Variants of a minibinder against a DUF2958 domain-containing protein

The target was a DUF2958 domain-containing protein from Bacteroidales.

Target sequence: MITSELQKRLADYPLYSQDGKHKDALCIAVFYLGNIRWYIMEGQQEGNDFTLYGIVTGLQETEYGYQSVTEMESITYDASEYGLGTLRIEQDKDFKPCTLAEIEDAELQAFLSRLYDKD

Starting binder sequence: NNLTPAEQFSMNFAVRVLAALFDRPVEEVARRFEELRRARGGSGSEALIAVAQQLFQELMRESIERANQ

The two are predicted to dock like this:
Amino acid sequence: MITSELQKRLADYPLYSQDGKHKDALCIAVFYLGNIRWYIMEGQQEGNDFTLYGIVTGLQETEYGYQSVTEMESITYDASEYGLGTLRIEQDKDFKPCTLAEIEDAELQAFLSRLYDKD
Amino acid sequence: NNLTPAEQFSMNFAVRVLAALFDRPVEEVARRFEELRRARGGSGSEALIAVAQQLFQELMRESIERANQ
């Protein structure tokens, strides 16, 4: 799940490094499973695990959260009987870093507006 | 019922993911997860993964059967 390239990018964005940036926080990577999206802004190694921080959409409610890579990697489902192979949380390899405000996800944008749209 | 904090976090995450994948109420999926966990027994991450796999298969079969009706 955590490639060398992603690790190098996140070295500049440890946990808490984008506090206060709100919609201007840079999204470094996106992970997905089905319609669930993890918009990752920060991350760092913690012990024998790696912790990601971001906003998840499509998982009951949109929310900021810390994500254990070990837990995310534990999500594998054998769907071979249905012609779908193994389902797992994967990184969107075509995603280019951009601010949260620039992401085309209506659920995400509605969430950001609820939190931050005050003058 | 005697899960460690780490096991509780892993169970809660798996339940939320399954509920989202199949568009089911989290409370229903959590109840079914616990029923299967108690029926299978065992502890630790491997036991929780096995329960999640079994619940995934049940939810998948139900979704397919519903689509065929």
């Amino acid at each position: 799940m955590i490639t060398s390239e992603l690790q190098k990018r996140l070295a500049d964005y440890p946990l808490y490094s984008q506090d206060g940036k709100h919609k201007d926080a840079l999204c470094i990577a996106v992970f997905y499973l089905g319609n669930i999206r993890w918009y990752i802004m920060e991350g760092q190694q913690e012990g024998n695990d790696f912790t990601l921080y971001g906003i998840v959409t499509g998982l009951q409610e949109t929310e900021y959260g810390y994500q254990s890579v070990t837990e995310m990697e534990s999500i594998t489902y054998d769907a071979s009987e249905y012609g779908l192979g193994t389902l797992r949380i994967e990184q969107d390899k075509d995603f280019k870093p951009c601010t949260l405000a620039e992401i085309e996800d209506a659920e995400l944008q509605a969430f950001l507006s609820r939190l931050y749209d005050k003058d | 019922n005697n899960l460690t904090p780490a096991e509780q976090f892993s169970m809660n995450f798996a339940v939320r993911v399954l509920a989202a994948l199949f568009d089911r109420p989290v409370e229903e999926v959590a109840r079914r997860f616990e029923e299967l966990r108690r029926a299978r027994g065992g502890s630790g991450s491997e036991a929780l993964i096995a329960v999640a796999q079994q619940l995934f298969q049940e939810l998948m079969r139900e979704s397919i059967e519903r689509a065929n009706q």

However plausible they seem, the structures and binding effects described here were all predicted, not measured.

The first mutant changed the binder's S to Q at position 10, in helix 1, where the serine made a hydrogen bond to the target's E71. Predicted affinity was higher than for the starting design, and this became the running best. The glutamine had no steady partner, but the binder's R24 gained a backbone hydrogen bond to the target's Q60, so the benefit may have been indirect.

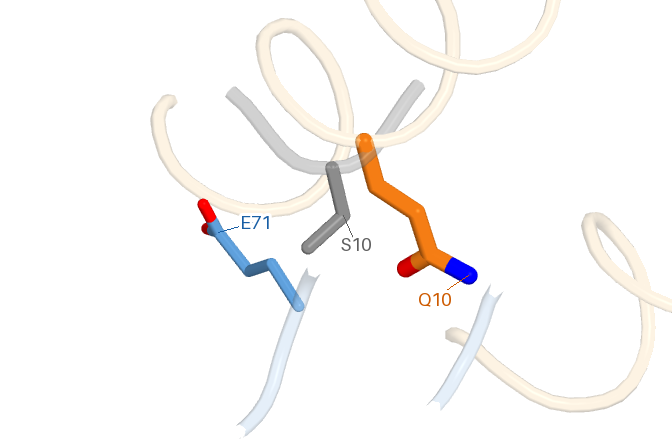
S to Q at position 10, with the old side chain in gray, the new one in orange and the target's E71 in blue. Here and below, any dashes link polar atoms that lie close in one sampled model; the discussion ignores those that don't recur across predictions.

On that background came Q to E at position 54, a helix 3 site with no lasting contact with the target. This mutant was far less likely to bind, by the model, and was dropped. It could not be placed on the target with confidence, so no contacts were available to explain the loss.

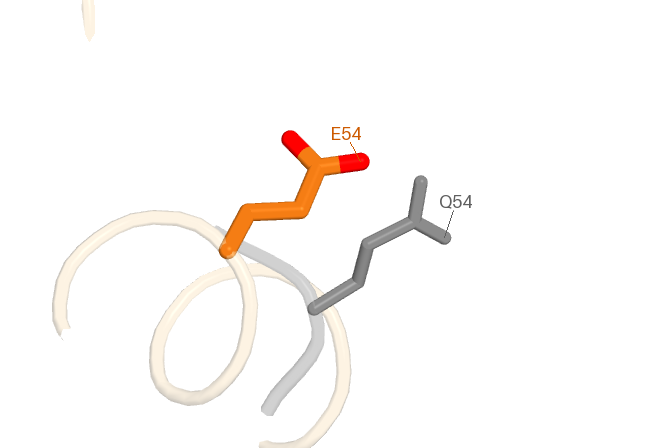
Q to E at position 54, with no target residue near enough to draw.

Back in helix 1, the next mutation was F to R at position 9, where the phenylalanine only grazed the target's E71. It was expected to enhance affinity and was carried forward along with Q10. The arginine formed a salt bridge with E71, and the binder's Q10 now rested against the target's S74. A positive charge probably suited this acidic neighbor better than an aromatic ring did.

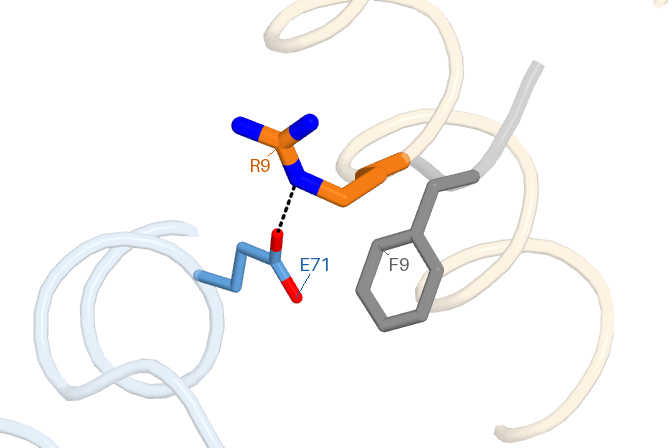
F to R at position 9, beside the target's E71.

Then came R to K at position 16. This helix 1 arginine lay against the target's L59 and formed a salt bridge with its E63. Predicted affinity was about the same, and the running best kept arginine. The lysine lost the salt bridge and only brushed L59, while hydrogen bonds shifted elsewhere, which suggested that this particular bridge was dispensable.

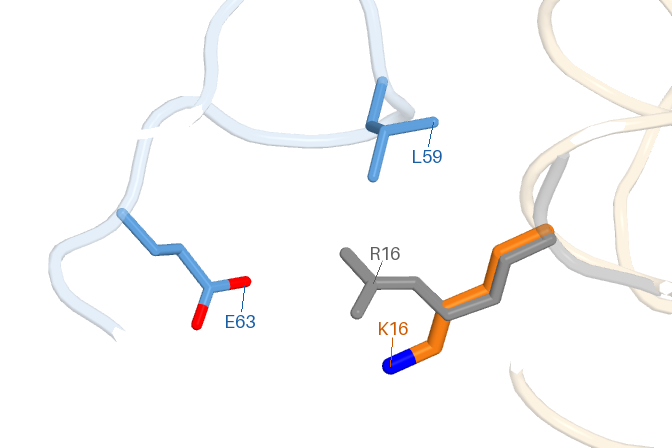
R to K at position 16, with the target's L59 and E63.

In helix 3, Q to D at position 57 replaced a glutamine that hydrogen-bonded to the target's Y82 and to the backbone of its D78. The mutant was expected to be a stronger binder, so D57 joined R9 and Q10 in the running best. The aspartate itself hardly reached either residue. Elsewhere, the binder's Q53 moved its hydrogen bond from the target's T76 backbone to the D78 backbone. The binder's R16 left the target's L59 and gained hydrogen bonds to its Q60, while the binder's R24 lost its own bond there. The gain may have come from this rearrangement.

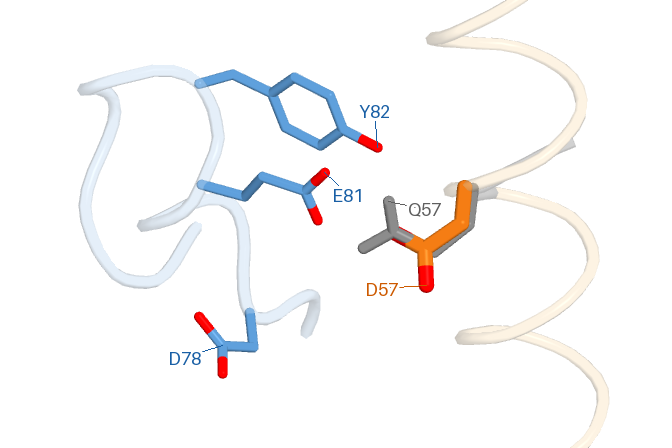
Q to D at position 57, with the target's D78, E81 and Y82.

Next was R to Y at position 9, replacing the arginine paired with the target's E71. This was expected to hurt, and it was not kept. The tyrosine made only glancing contact with E71, and its neutral hydroxyl was presumably a poor substitute for a positive charge.

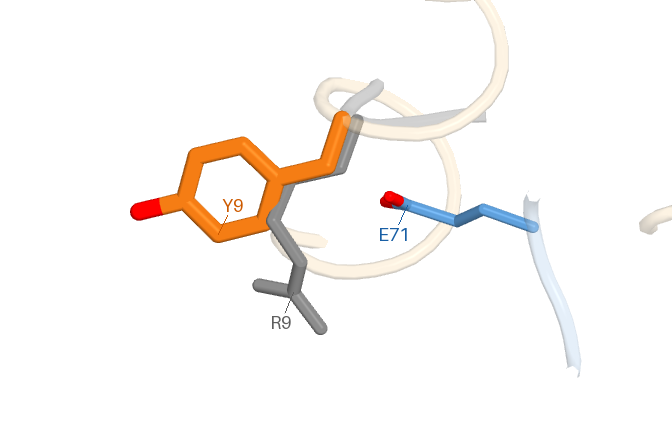
R to Y at position 9, beside the target's E71.

Further along helix 1, A to F at position 20 changed an alanine nestled against the target's I36 and L59. Predicted affinity was far lower, so alanine stayed. The phenylalanine kept the contact with I36 but lost L59. Although this patch was hydrophobic, it seemed to have room for a methyl group and not for a ring.

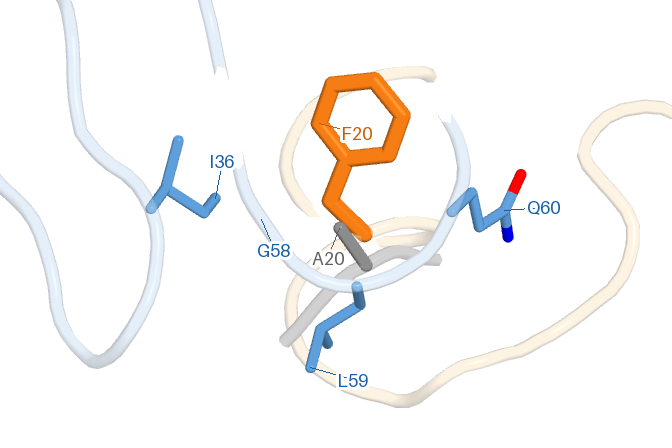
A to F at position 20, with the target's I36, G58, L59 and Q60.

One residue along, L to V at position 21 shortened a side chain that leaned on the target's L33 and I36. The mutant was about as likely to bind, by the model, and the running best was unchanged. Valine only skimmed those two residues, so close packing there apparently added little.

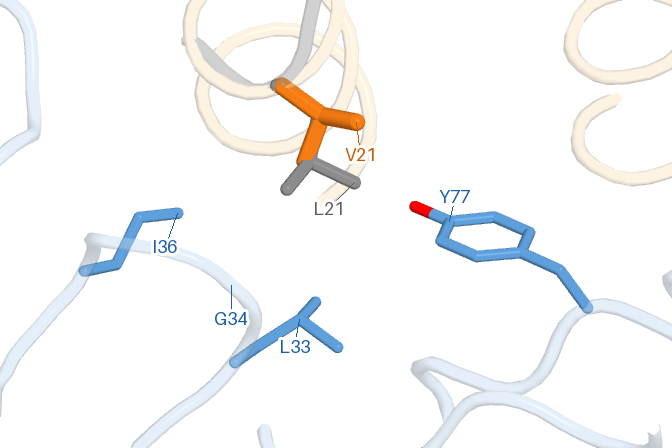
L to V at position 21, with the target's L33, G34, I36 and Y77.

The mutation R to Q at position 61 removed a charge from helix 3, where the arginine lightly touched the target's Y82. It was expected to make little difference and was not adopted. The glutamine touched Y82 just as lightly, consistent with a position at the margin of the interface.

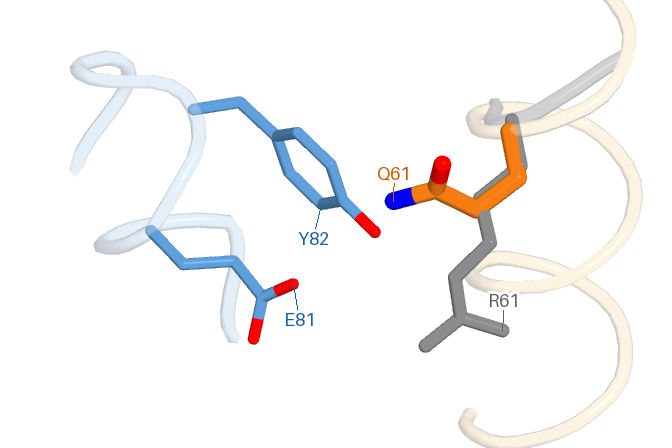
R to Q at position 61, with the target's E81 and Y82.

In helix 2, V to I at position 26 enlarged a residue that sat against the target's Q60. Predicted affinity hardly moved, and valine was retained. Isoleucine made the same contact, although the binder's R16 lost a hydrogen bond to Q60. The site seemed to accept the extra carbon without profiting from it.

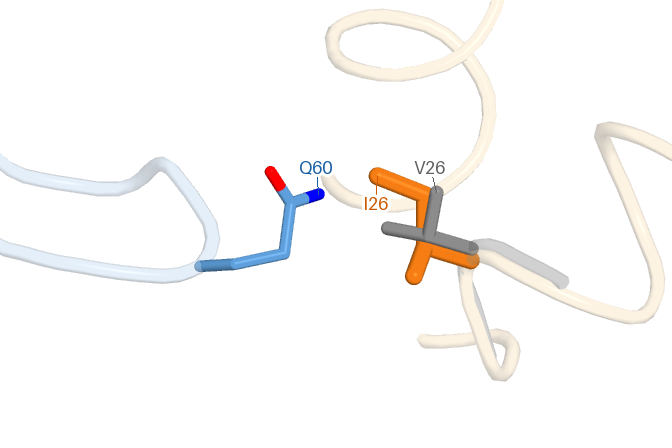
V to I at position 26, beside the target's Q60.

The next mutant carried F to S at position 56, in helix 3, where the ring lay among the target's Y77, A79, Y82 and L87. It was expected to be a far weaker binder and was set aside. No reliable bound arrangement emerged. Most likely, a small polar serine could not fill the hydrophobic space that the ring had occupied.

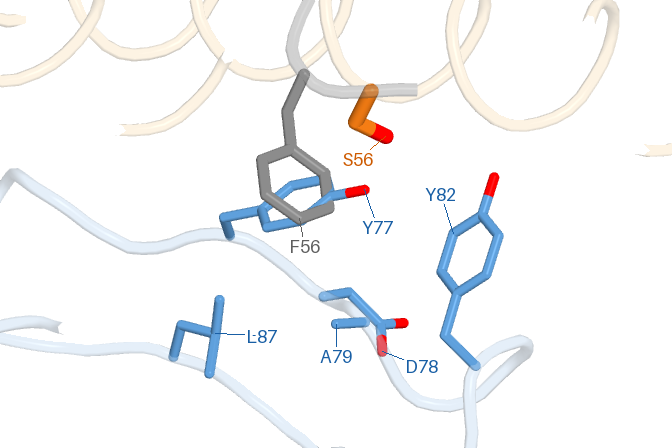
F to S at position 56, with the target's Y77, D78, A79, Y82 and L87.

With A to G at position 14, helix 1 gave up a methyl group that just reached the target's I75 and Y77. This was expected neither to help nor to hurt, and alanine remained. Glycine was similarly loose against both residues, so the methyl probably contributed little.

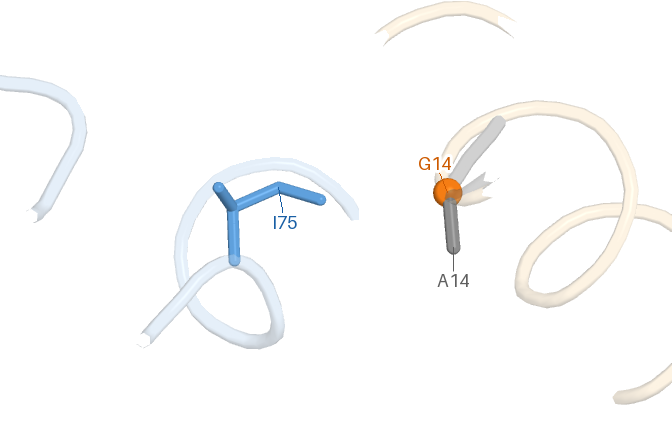
A to G at position 14, near the target's I75.

Next door, F to W at position 13 altered a ring surrounded by the target's W38, E71, M72, I75 and I89. The mutation was expected to reduce affinity and was not carried forward. Tryptophan kept W38 and I75 but traded the others for the target's L59 and Q67. The binder's V17 gained contact with the target's I36, while the binder's R16 lost its hydrogen bonds to the target's Q60. The larger ring may have fitted the pocket poorly and nudged helix 1.

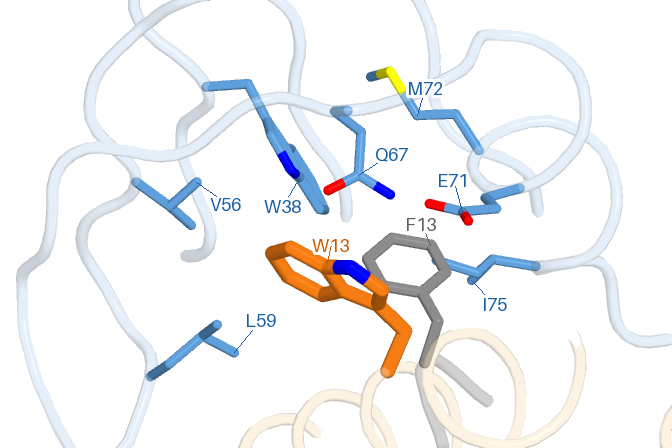
F to W at position 13, with the target's W38, V56, L59, Q67, E71, M72 and I75.

In helix 3, S to A at position 63 changed a serine with no stable partner on the target. Predicted affinity was essentially unchanged, and the running best stood. Alanine found no partner either, which probably explained the indifference.

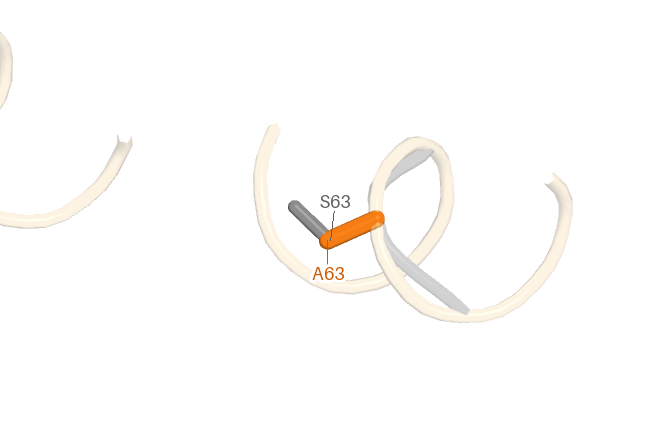
S to A at position 63, with no target residue close enough to show.

Then came A to Q at position 19, where the helix 1 alanine made faint contact with the target's Q60. This mutant was less likely to bind, by the model, and was discarded. The glutamine's contact was still faint, and Q60 lost both a backbone hydrogen bond with the binder's R16 and its packing with the binder's V26. The longer side chain may have unsettled its neighbors while adding nothing itself.

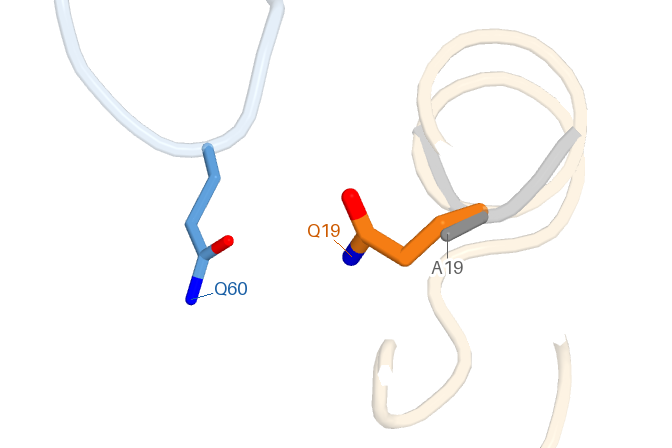
A to Q at position 19, beside the target's Q60.

The mutation Q to F at position 53 replaced a helix 3 glutamine that lay against the target's D78 and hydrogen-bonded to its backbone. Predicted affinity was lower, so glutamine stayed. The ring contacted the target's Y77 and D78 but could not supply that bond, one plausible cause of the drop. Other contacts shifted too. The binder's R61 gained a salt bridge to the target's E81 and a hydrogen bond to its Y82, while the binder's F56 came away from Y82. The binder's R16 exchanged its bonds to the target's Q60 for contact with L59.

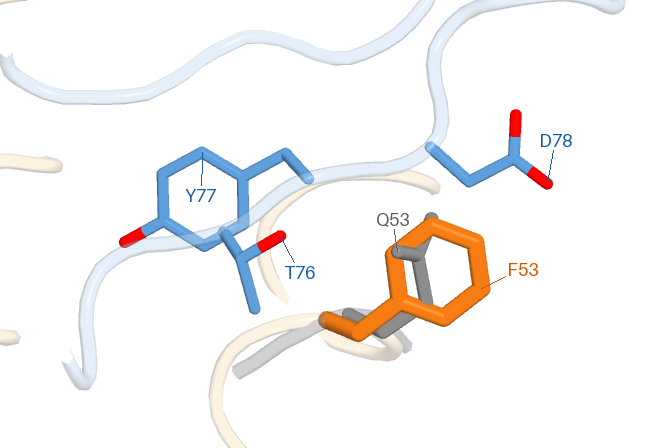
Q to F at position 53, with the target's T76, Y77 and D78.

With R to F at position 9, the starting residue replaced the arginine that bridged to the target's E71. This was expected to reduce affinity, and arginine was kept. Phenylalanine again only grazed E71, and the binder's R16 lost a hydrogen bond to the target's Q60. As with tyrosine, the missing charge was the likely reason.

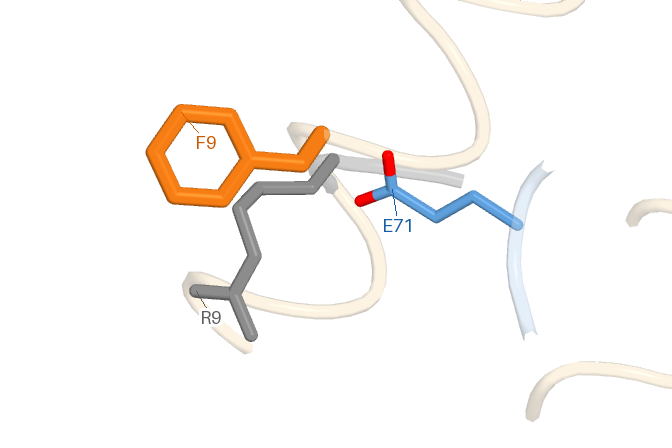
R to F at position 9, beside the target's E71.

The best design overall combined F to R at position 9, S to Q at position 10 and Q to D at position 57. Its predicted affinity was far higher than that of the start, and its interface was modelled with confidence.

Best binder sequence: NNLTPAEQRQMNFAVRVLAALFDRPVEEVARRFEELRRARGGSGSEALIAVAQQLFDELMRESIERANQ

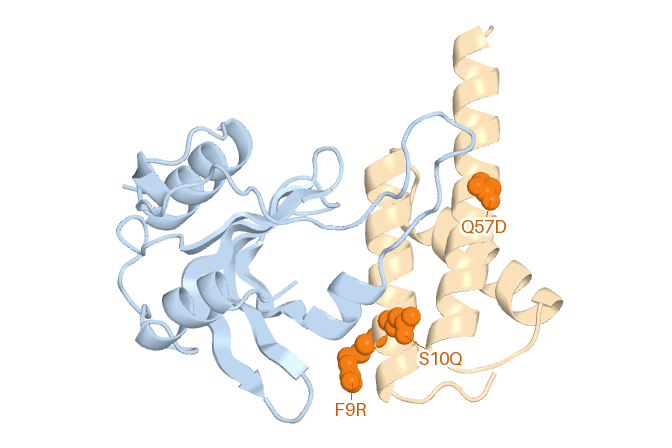
The whole final complex, with the target in pale blue, the binder in pale orange and the side chains that differ from the start as orange spheres.

Taken together, the predictions favored a hydrophobic interface with closely fitted side chains. The binder's F13 sat among the target's W38, M72, I75 and I89, its F56 among the target's Y77, A79, Y82 and L87, and its small A20 against the target's I36 and L59. The binder's V17, L18, I49, M60 and I64 added packing but were never varied.

Around that core, the predictions favored polar binder residues: a positive arginine at 9 facing the target's E71, glutamine at 10 beside its S74, a hydrogen-bonding glutamine at 53 for its D78 backbone, and aspartate at 57. Binder positions 14, 16, 21, 26, 61 and 63 each tolerated the one substitution tried. The predictions argued against aromatic rings at 9 and 53, extra bulk at 13 and 19, and above all a large residue at 20, glutamate at 54 or a small polar residue at 56.